The starting design was a 118-residue nanobody (VHH) directed at a LytR/AlgR family response regulator transcription factor from Bacteroidota. Residues are numbered sequentially along each chain, not by an antibody convention.

Target sequence: MFDQKQKEFNSVQTEYIFIKTAKKTKKIMIRDILFIESMENYIVIYTSQSKETVYCTLKVIAENLPTRSFFQSHRSFIVNADHIQAIEGNIIEIGSHKIPVSRSFKDHIYNTYIEGHFIARNRKAGD

Starting nanobody: QVQLQESGGGLVQAGGSLRLSCAASGSISSNYAMGWYRQAPGKEREFVAAIDYDGDTFYADSVKGRFTISRDNAKNTVYLQMNSLKPEDTAVYYCAVQRLTNLTPLYWGQGTQVTVSS

Predicted structure:
Amino acid sequence: MFDQKQKEFNSVQTEYIFIKTAKKTKKIMIRDILFIESMENYIVIYTSQSKETVYCTLKVIAENLPTRSFFQSHRSFIVNADHIQAIEGNIIEIGSHKIPVSRSFKDHIYNTYIEGHFIARNRKAGD
Amino acid sequence: QVQLQESGGGLVQAGGSLRLSCAASGSISSNYAMGWYRQAPGKEREFVAAIDYDGDTFYADSVKGRFTISRDNAKNTVYLQMNSLKPEDTAVYYCAVQRLTNLTPLYWGQGTQVTVSS
Repeated sequence: MFDQKQKEFNSVQTEYIFIKTAKKTKKIMIRDILFIESMENYIVIYTSQSKETVYCTLKVIAENLPTRSFFQSHRSFIVNADHIQAIEGNIIEIGSHKIPVSRSFKDHIYNTYIEGHFIARNRKAGD
Repeated sequence: QVQLQESGGGLVQAGGSLRLSCAASGSISSNYAMGWYRQAPGKEREFVAAIDYDGDTFYADSVKGRFTISRDNAKNTVYLQMNSLKPEDTAVYYCAVQRLTNLTPLYWGQGTQVTVSS
């Protein structure tokens, strides 16, 4: 079954997507995606090496990204949790970029992507 | 491109209050924030506050608790309520439209002078 073998390969190796830019089809490795910003009529995919404009919606691109690591932080942003360096208040830091977290998404992000990876101290701070 | 017009600047005694307004000539995209920067003589223009389309706010540490940003989407207007003013707040205050990433300013108003006397 050729289609089954392609499916198994892609599910094990769901590590890249293809996007259309001006005159070419470009491969983007998912691990290189830092975050995605929505504009009125397009999105911008920020990678470790470049930024790429794609004429689609956040919803469309989100359907092609692993939900284990990618989440929406704001109506205009999808963030890759694998690249988060810090969160301070309502700001996510990824490299030199500061990306907002809206109040409506904050609890979900913490409960889904942070709490299970949080290293608690043996005693409360300030004890 | 939307035009921005500030108003409400002036002279005020330390400890006093002032309210700035910024009217936009049209709707600002929901993908942008609106906010305020300020520039004292001889210094770089610095971020003060921003508010996004949904009403989430961002403040510089130096103004947290003293300044409040708000918006009226029906009037395409953003307000900065400045309380407990200090001489260090003296600057030209600029309304700005900002990208949400890094709150990077894209467009500026003409500025309004705020002077806080001791």

All three binding loops reached the target. CDR1 lay against target residues Ser38 to Glu40, Arg75 and Ser76. CDR2 ran past the target's His74, Arg75, Asn90 and Arg103, while CDR3 covered a face of its strands that included Phe35, Glu37, Phe77 and Lys98.

Every structure and every change in binding described here was computed, not measured. Each design was made from the best one so far, the incumbent, and compared with it.

## Design 1: L100A

L100A was flagged as probably binding far more loosely than the incumbent, the starting design. Leu100, in the binder's CDR3, had packed against the target's Phe77 and Pro100. With alanine, no reliable bound arrangement emerged. A lone methyl group presumably could not fill the space between these two nonpolar rings, and leucine was kept.

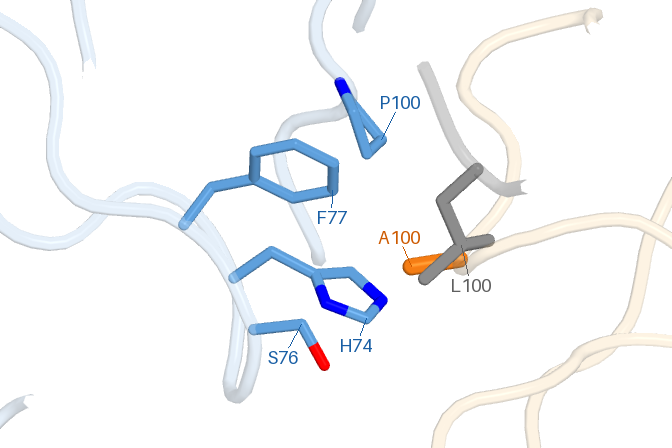
L100A near target His74, Ser76, Phe77 and Pro100, with the old side chain in gray, the new one in orange and target residues in blue. In every panel, a dashed line is a polar contact in that particular model; the discussion ignores those that don't recur across predictions.

## Design 2: S30E

With S30E, the nanobody was predicted to bind about as readily as before. Ser30 in CDR1 had made a hydrogen bond to target Arg75, and glutamate replaced this with a salt bridge. The binder's Asp54 also gained packing against the arginine. Because Asp54 already paired with that charge, a second acid may have had little to add. The mutation was not adopted.

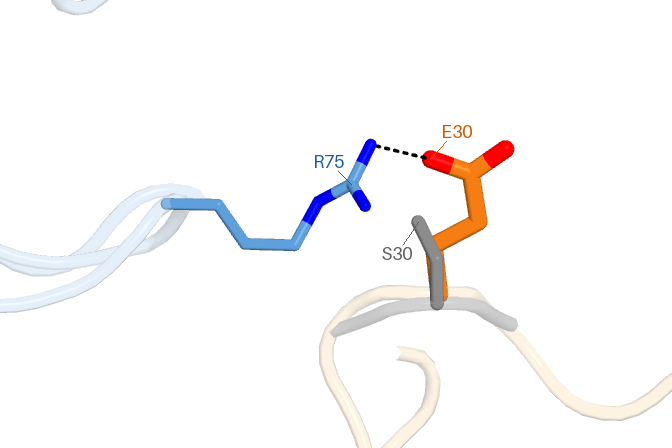
S30E beside target Arg75.

## Design 3: N31K

In the model, N31K moved binding downward relative to the incumbent. Asn31 in CDR1 had hydrogen-bonded to target Ser76 and to the backbone of Ser38 and Glu40, while resting against Met39. Lysine kept only the Met39 contact and formed no salt bridge with Glu40. It apparently gave up the amide's hydrogen bonds for nothing in return, so asparagine stayed.

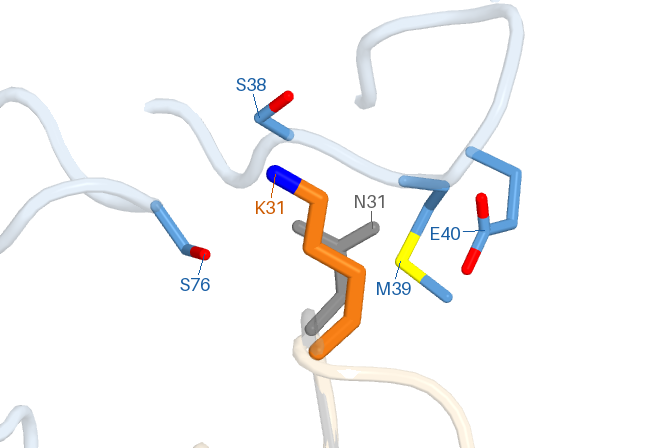
N31K with target Ser38, Met39, Glu40 and Ser76.

## Design 4: R99Y

One would expect the R99Y variant to bind much more weakly than the incumbent. Arg99 in CDR3 had formed a salt bridge with target Glu37 and a hydrogen bond to target Tyr46. The tyrosine variant could not be placed on the target with confidence. Losing the positive charge opposite Glu37 was a likely cause, and arginine was retained.

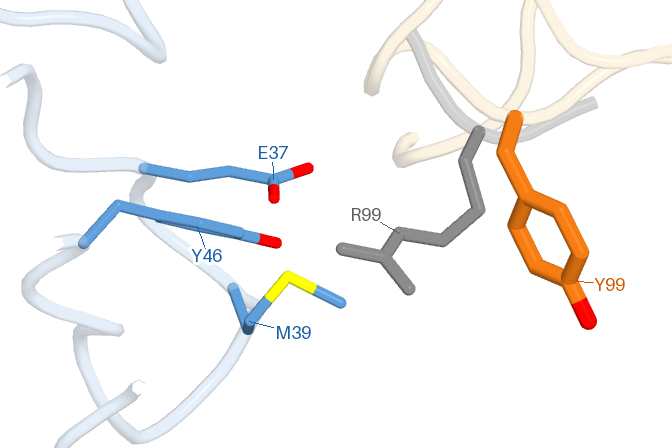
R99Y with target Glu37, Met39 and Tyr46.

## Design 5: D52Y

D52Y was predicted to lower affinity sharply. Asp52 in CDR2 had hydrogen-bonded to target His74, whereas the mutant yielded no dependable model of the complex. A large ring may not have fitted where a short carboxylate sat, although crowding could not be separated from loss of the hydrogen bond. The incumbent stood.

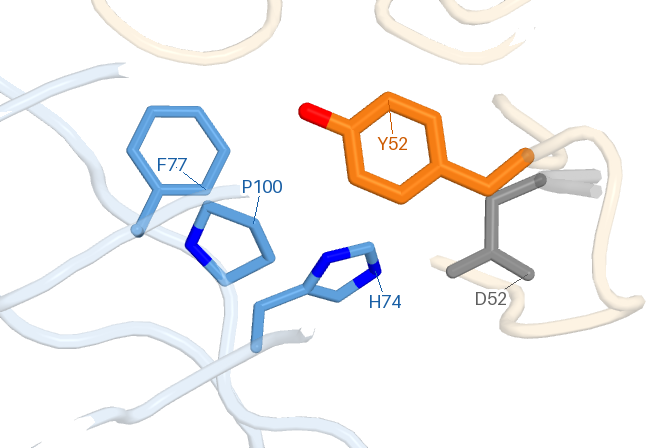
D52Y with target His74, Phe77 and Pro100.

## Design 6: N31Y

The N31Y variant was modelled as a stronger binder than the incumbent. Tyrosine gave up the hydrogen bonds of Asn31 and instead lay across target Ser38, Met39 and Glu40. Elsewhere, binder Thr101 gained packing on target Ile99 and binder Asn102 a hydrogen bond to target His97, while binder Ser30 lost its bond to Arg75.

Lysine had shed the same hydrogen bonds, but touched only Met39. The broad aromatic ring seems to have covered enough of the surface to repay that loss. This design became the incumbent.

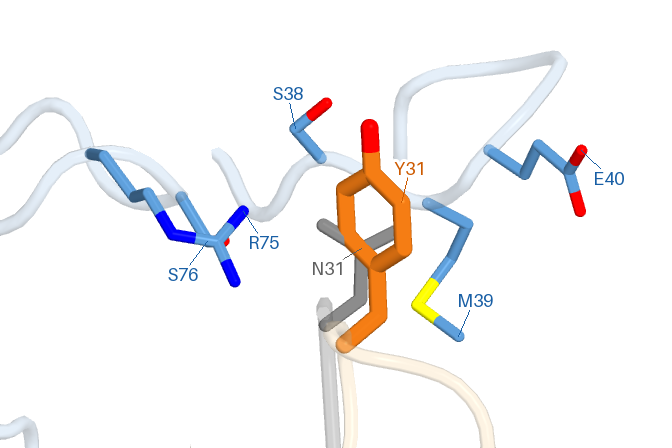
N31Y with target Ser38, Met39, Glu40, Arg75 and Ser76.

## Design 7: Y31L

Y31L was marked as likely to bind far more loosely than the incumbent. Leucine still touched target Met39 and Glu40, but not Ser38. The binder's Tyr32 also lost contact with Met39, and its Thr101 with target Phe77. Hydrophobicity alone was evidently insufficient, since leucine offered neither the flat surface of tyrosine nor the hydrogen bonds of asparagine. Tyr31 remained.

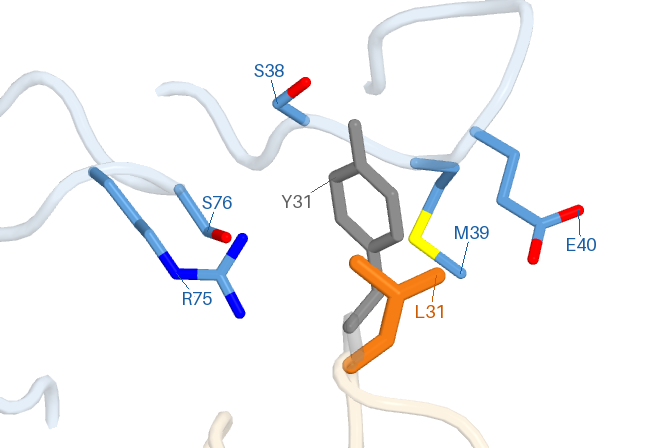
Y31L with target Ser38, Met39, Glu40, Arg75 and Ser76.

## Design 8: D54V

After D54V, the nanobody was predicted to bind much less readily. In the incumbent, Asp54 of CDR2 made a salt bridge with target Arg75 and a backbone hydrogen bond to target Arg103. Valine lost both and merely grazed Arg103. Binder Asp56 also lost a hydrogen bond to the Arg103 backbone, and Thr101 its contact with target Ile99.

Renewed contacts from binder Ser30 to Arg75 and from binder Leu100 to target Pro100 did not compensate. Arg75 seemed to need an acidic partner here, and aspartate was kept.

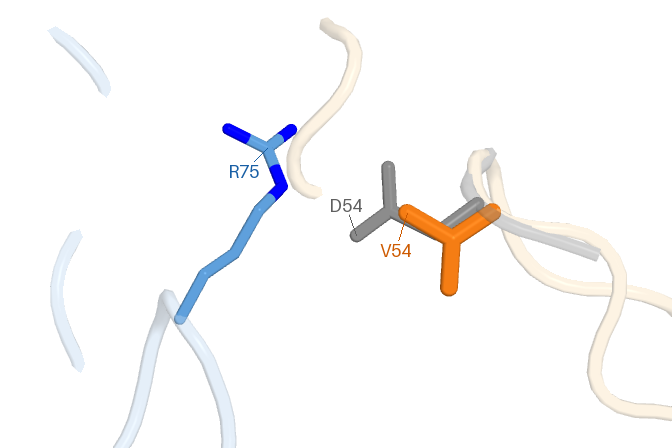
D54V beside target Arg75.

## Design 9: L103F

Computed binding moved upward with L103F. Leu103 in the binder's CDR3 had made no consistent contact with the target, but phenylalanine reached target Ile91. Binder Leu100 also packed on target Pro100, while Thr101 lost its contact with target Ile99. The larger ring probably helped by covering nonpolar surface that leucine had left unused. This design became the incumbent, carrying N31Y/L103F.

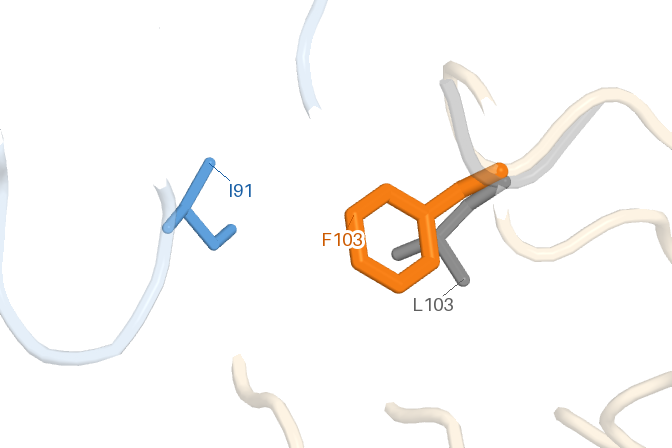
L103F beside target Ile91.

## Design 10: N102G

The N102G variant would be expected to bind far more weakly than the incumbent. Asn102 in CDR3 had packed against and hydrogen-bonded to target His97. It also bonded to the backbone of target Lys98 through both its side chain and its own backbone.

Glycine preserved only the bond between the two backbones. The amide side chain therefore appeared to do much of the work, and glycine's flexibility may have added to the cost. Asparagine was retained.

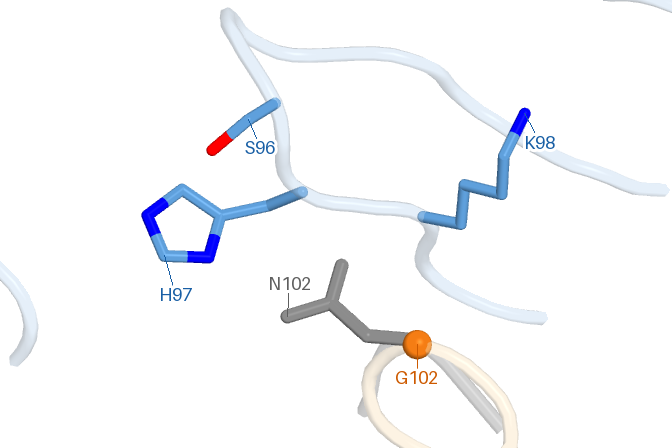
N102G with target Ser96, His97 and Lys98.

## Design 11: D56L

D56L was classed by the prediction as affinity-enhancing. Asp56 in CDR2 had rested against target Ser102 and Arg103 and hydrogen-bonded to the backbone of the latter. Leucine left Arg103 and packed on target Asn90 and Ser102, while binder Thr101 gained contact with target Tyr46.

Unlike Asp54, this aspartate made no salt bridge in the incumbent, so trading its charge for nonpolar packing may have been worthwhile. Even polar residues offer carbon atoms to pack against. The design became the incumbent, carrying N31Y/D56L/L103F.

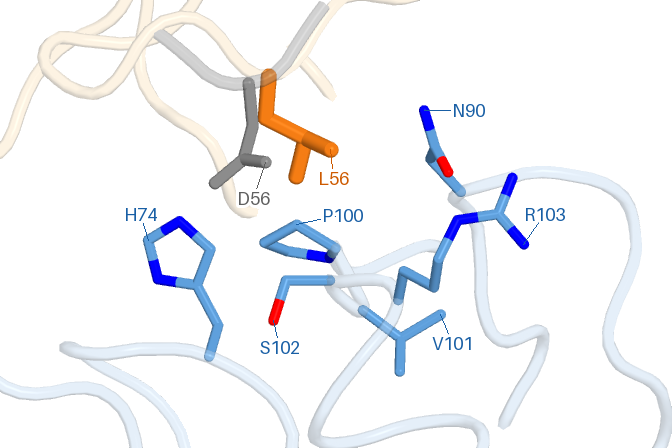
D56L with target His74, Asn90, Pro100, Val101, Ser102 and Arg103.

## Design 12: Y53N

The Y53N variant was modelled as neither appreciably stronger nor weaker than the incumbent. Tyr53 in CDR2 only brushed target Arg75, and asparagine did the same. The position apparently contributed little with either side chain, despite lying between two important aspartates. Tyrosine stayed.

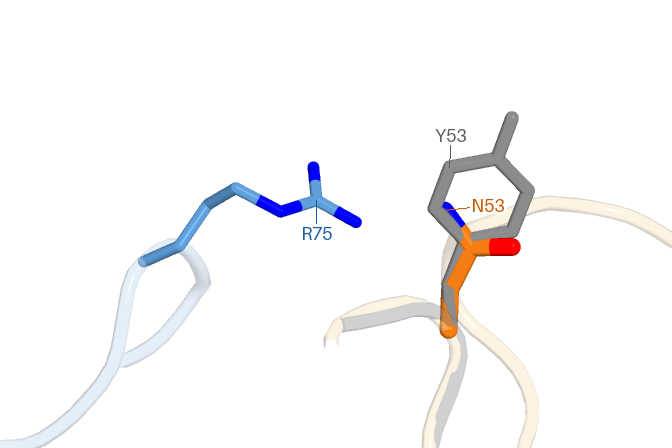
Y53N beside target Arg75.

## Design 13: R99W

R99W was flagged as probably a much looser binder than the incumbent. Binder Arg99 had held target Glu37 and Tyr46, despite lying near the like charge of target Lys51. Tryptophan made no lasting contact with the target. Together with R99Y, this suggested that aromatic bulk could not replace the charge and hydrogen bonding of arginine, which was kept.

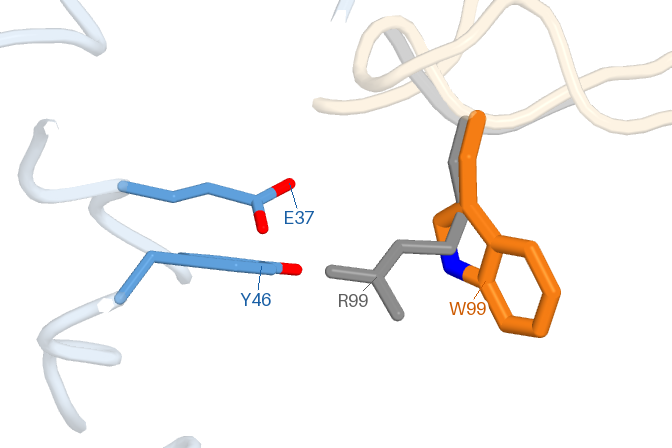
R99W with target Glu37 and Tyr46.

## Design 14: F103Y

With F103Y, the nanobody was predicted to bind less readily. Both rings at this CDR3 position packed on target Ile91, so the contacts did not explain the difference. One possibility is that the added hydroxyl was partly buried without a hydrogen-bonding partner. Phenylalanine remained.

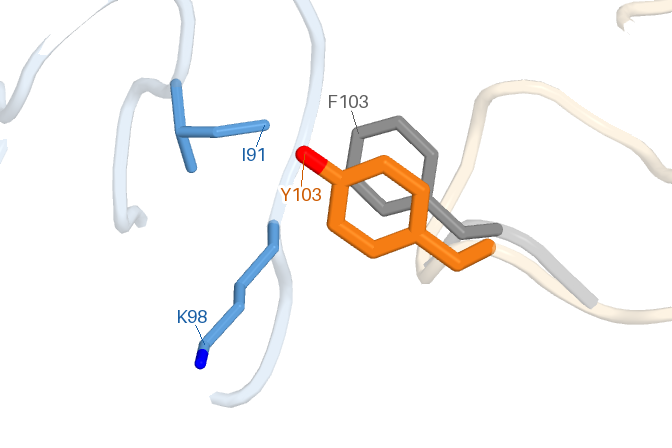
F103Y with target Ile91 and Lys98.

## Design 15: D54E

In the model, D54E left binding essentially level with the incumbent. Glutamate preserved the salt bridge from CDR2 to target Arg75 and added some packing against it. Set beside D54V, this implied that the negative charge mattered more than the exact length of the side chain. The mutation was not adopted.

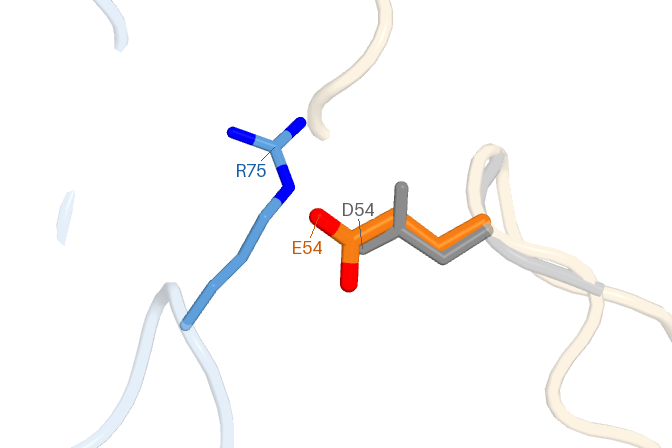
D54E beside target Arg75.

## The final design

The best design overall was design 11, N31Y/D56L/L103F, with one mutation in each CDR. It was predicted to bind far better than the starting nanobody, and its interface was modelled with confidence.

Final nanobody: QVQLQESGGGLVQAGGSLRLSCAASGSISSYYAMGWYRQAPGKEREFVAAIDYDGLTFYADSVKGRFTISRDNAKNTVYLQMNSLKPEDTAVYYCAVQRLTNFTPLYWGQGTQVTVSS

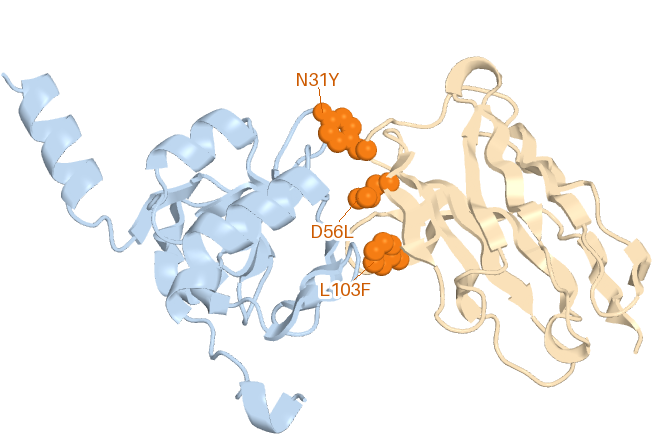
The whole final complex, with the target in pale blue, the binder in pale orange and the side chains that differ from the start as orange spheres.

## What this target wants

The predictions favored preserving a set of polar anchors on the binder: Arg99 for target Glu37 and Tyr46, Asp52 for target His74, Asn102 for target His97 and Lys98, and either acid at position 54 for target Arg75. Alongside these, they favored keeping binder Leu100 against target Phe77 and Pro100. Binder Phe58 and Thr101 also made extensive contacts, but were never varied.

The predicted gains all came with new packing: tyrosine at binder position 31 across target Ser38 to Glu40, leucine at 56 against target Asn90 and Ser102, and phenylalanine at 103 on target Ile91. The substitutions tried at binder positions 30 and 53 made little difference.

The predictions argued against aromatic rings at binder positions 52 and 99, against shrinking Leu100 or Asn102, and against removing the charge at 54. They also disfavored lysine or leucine at 31 and tyrosine at 103. Added nonpolar surface was favored only where it suited the local shape and left the polar anchors intact.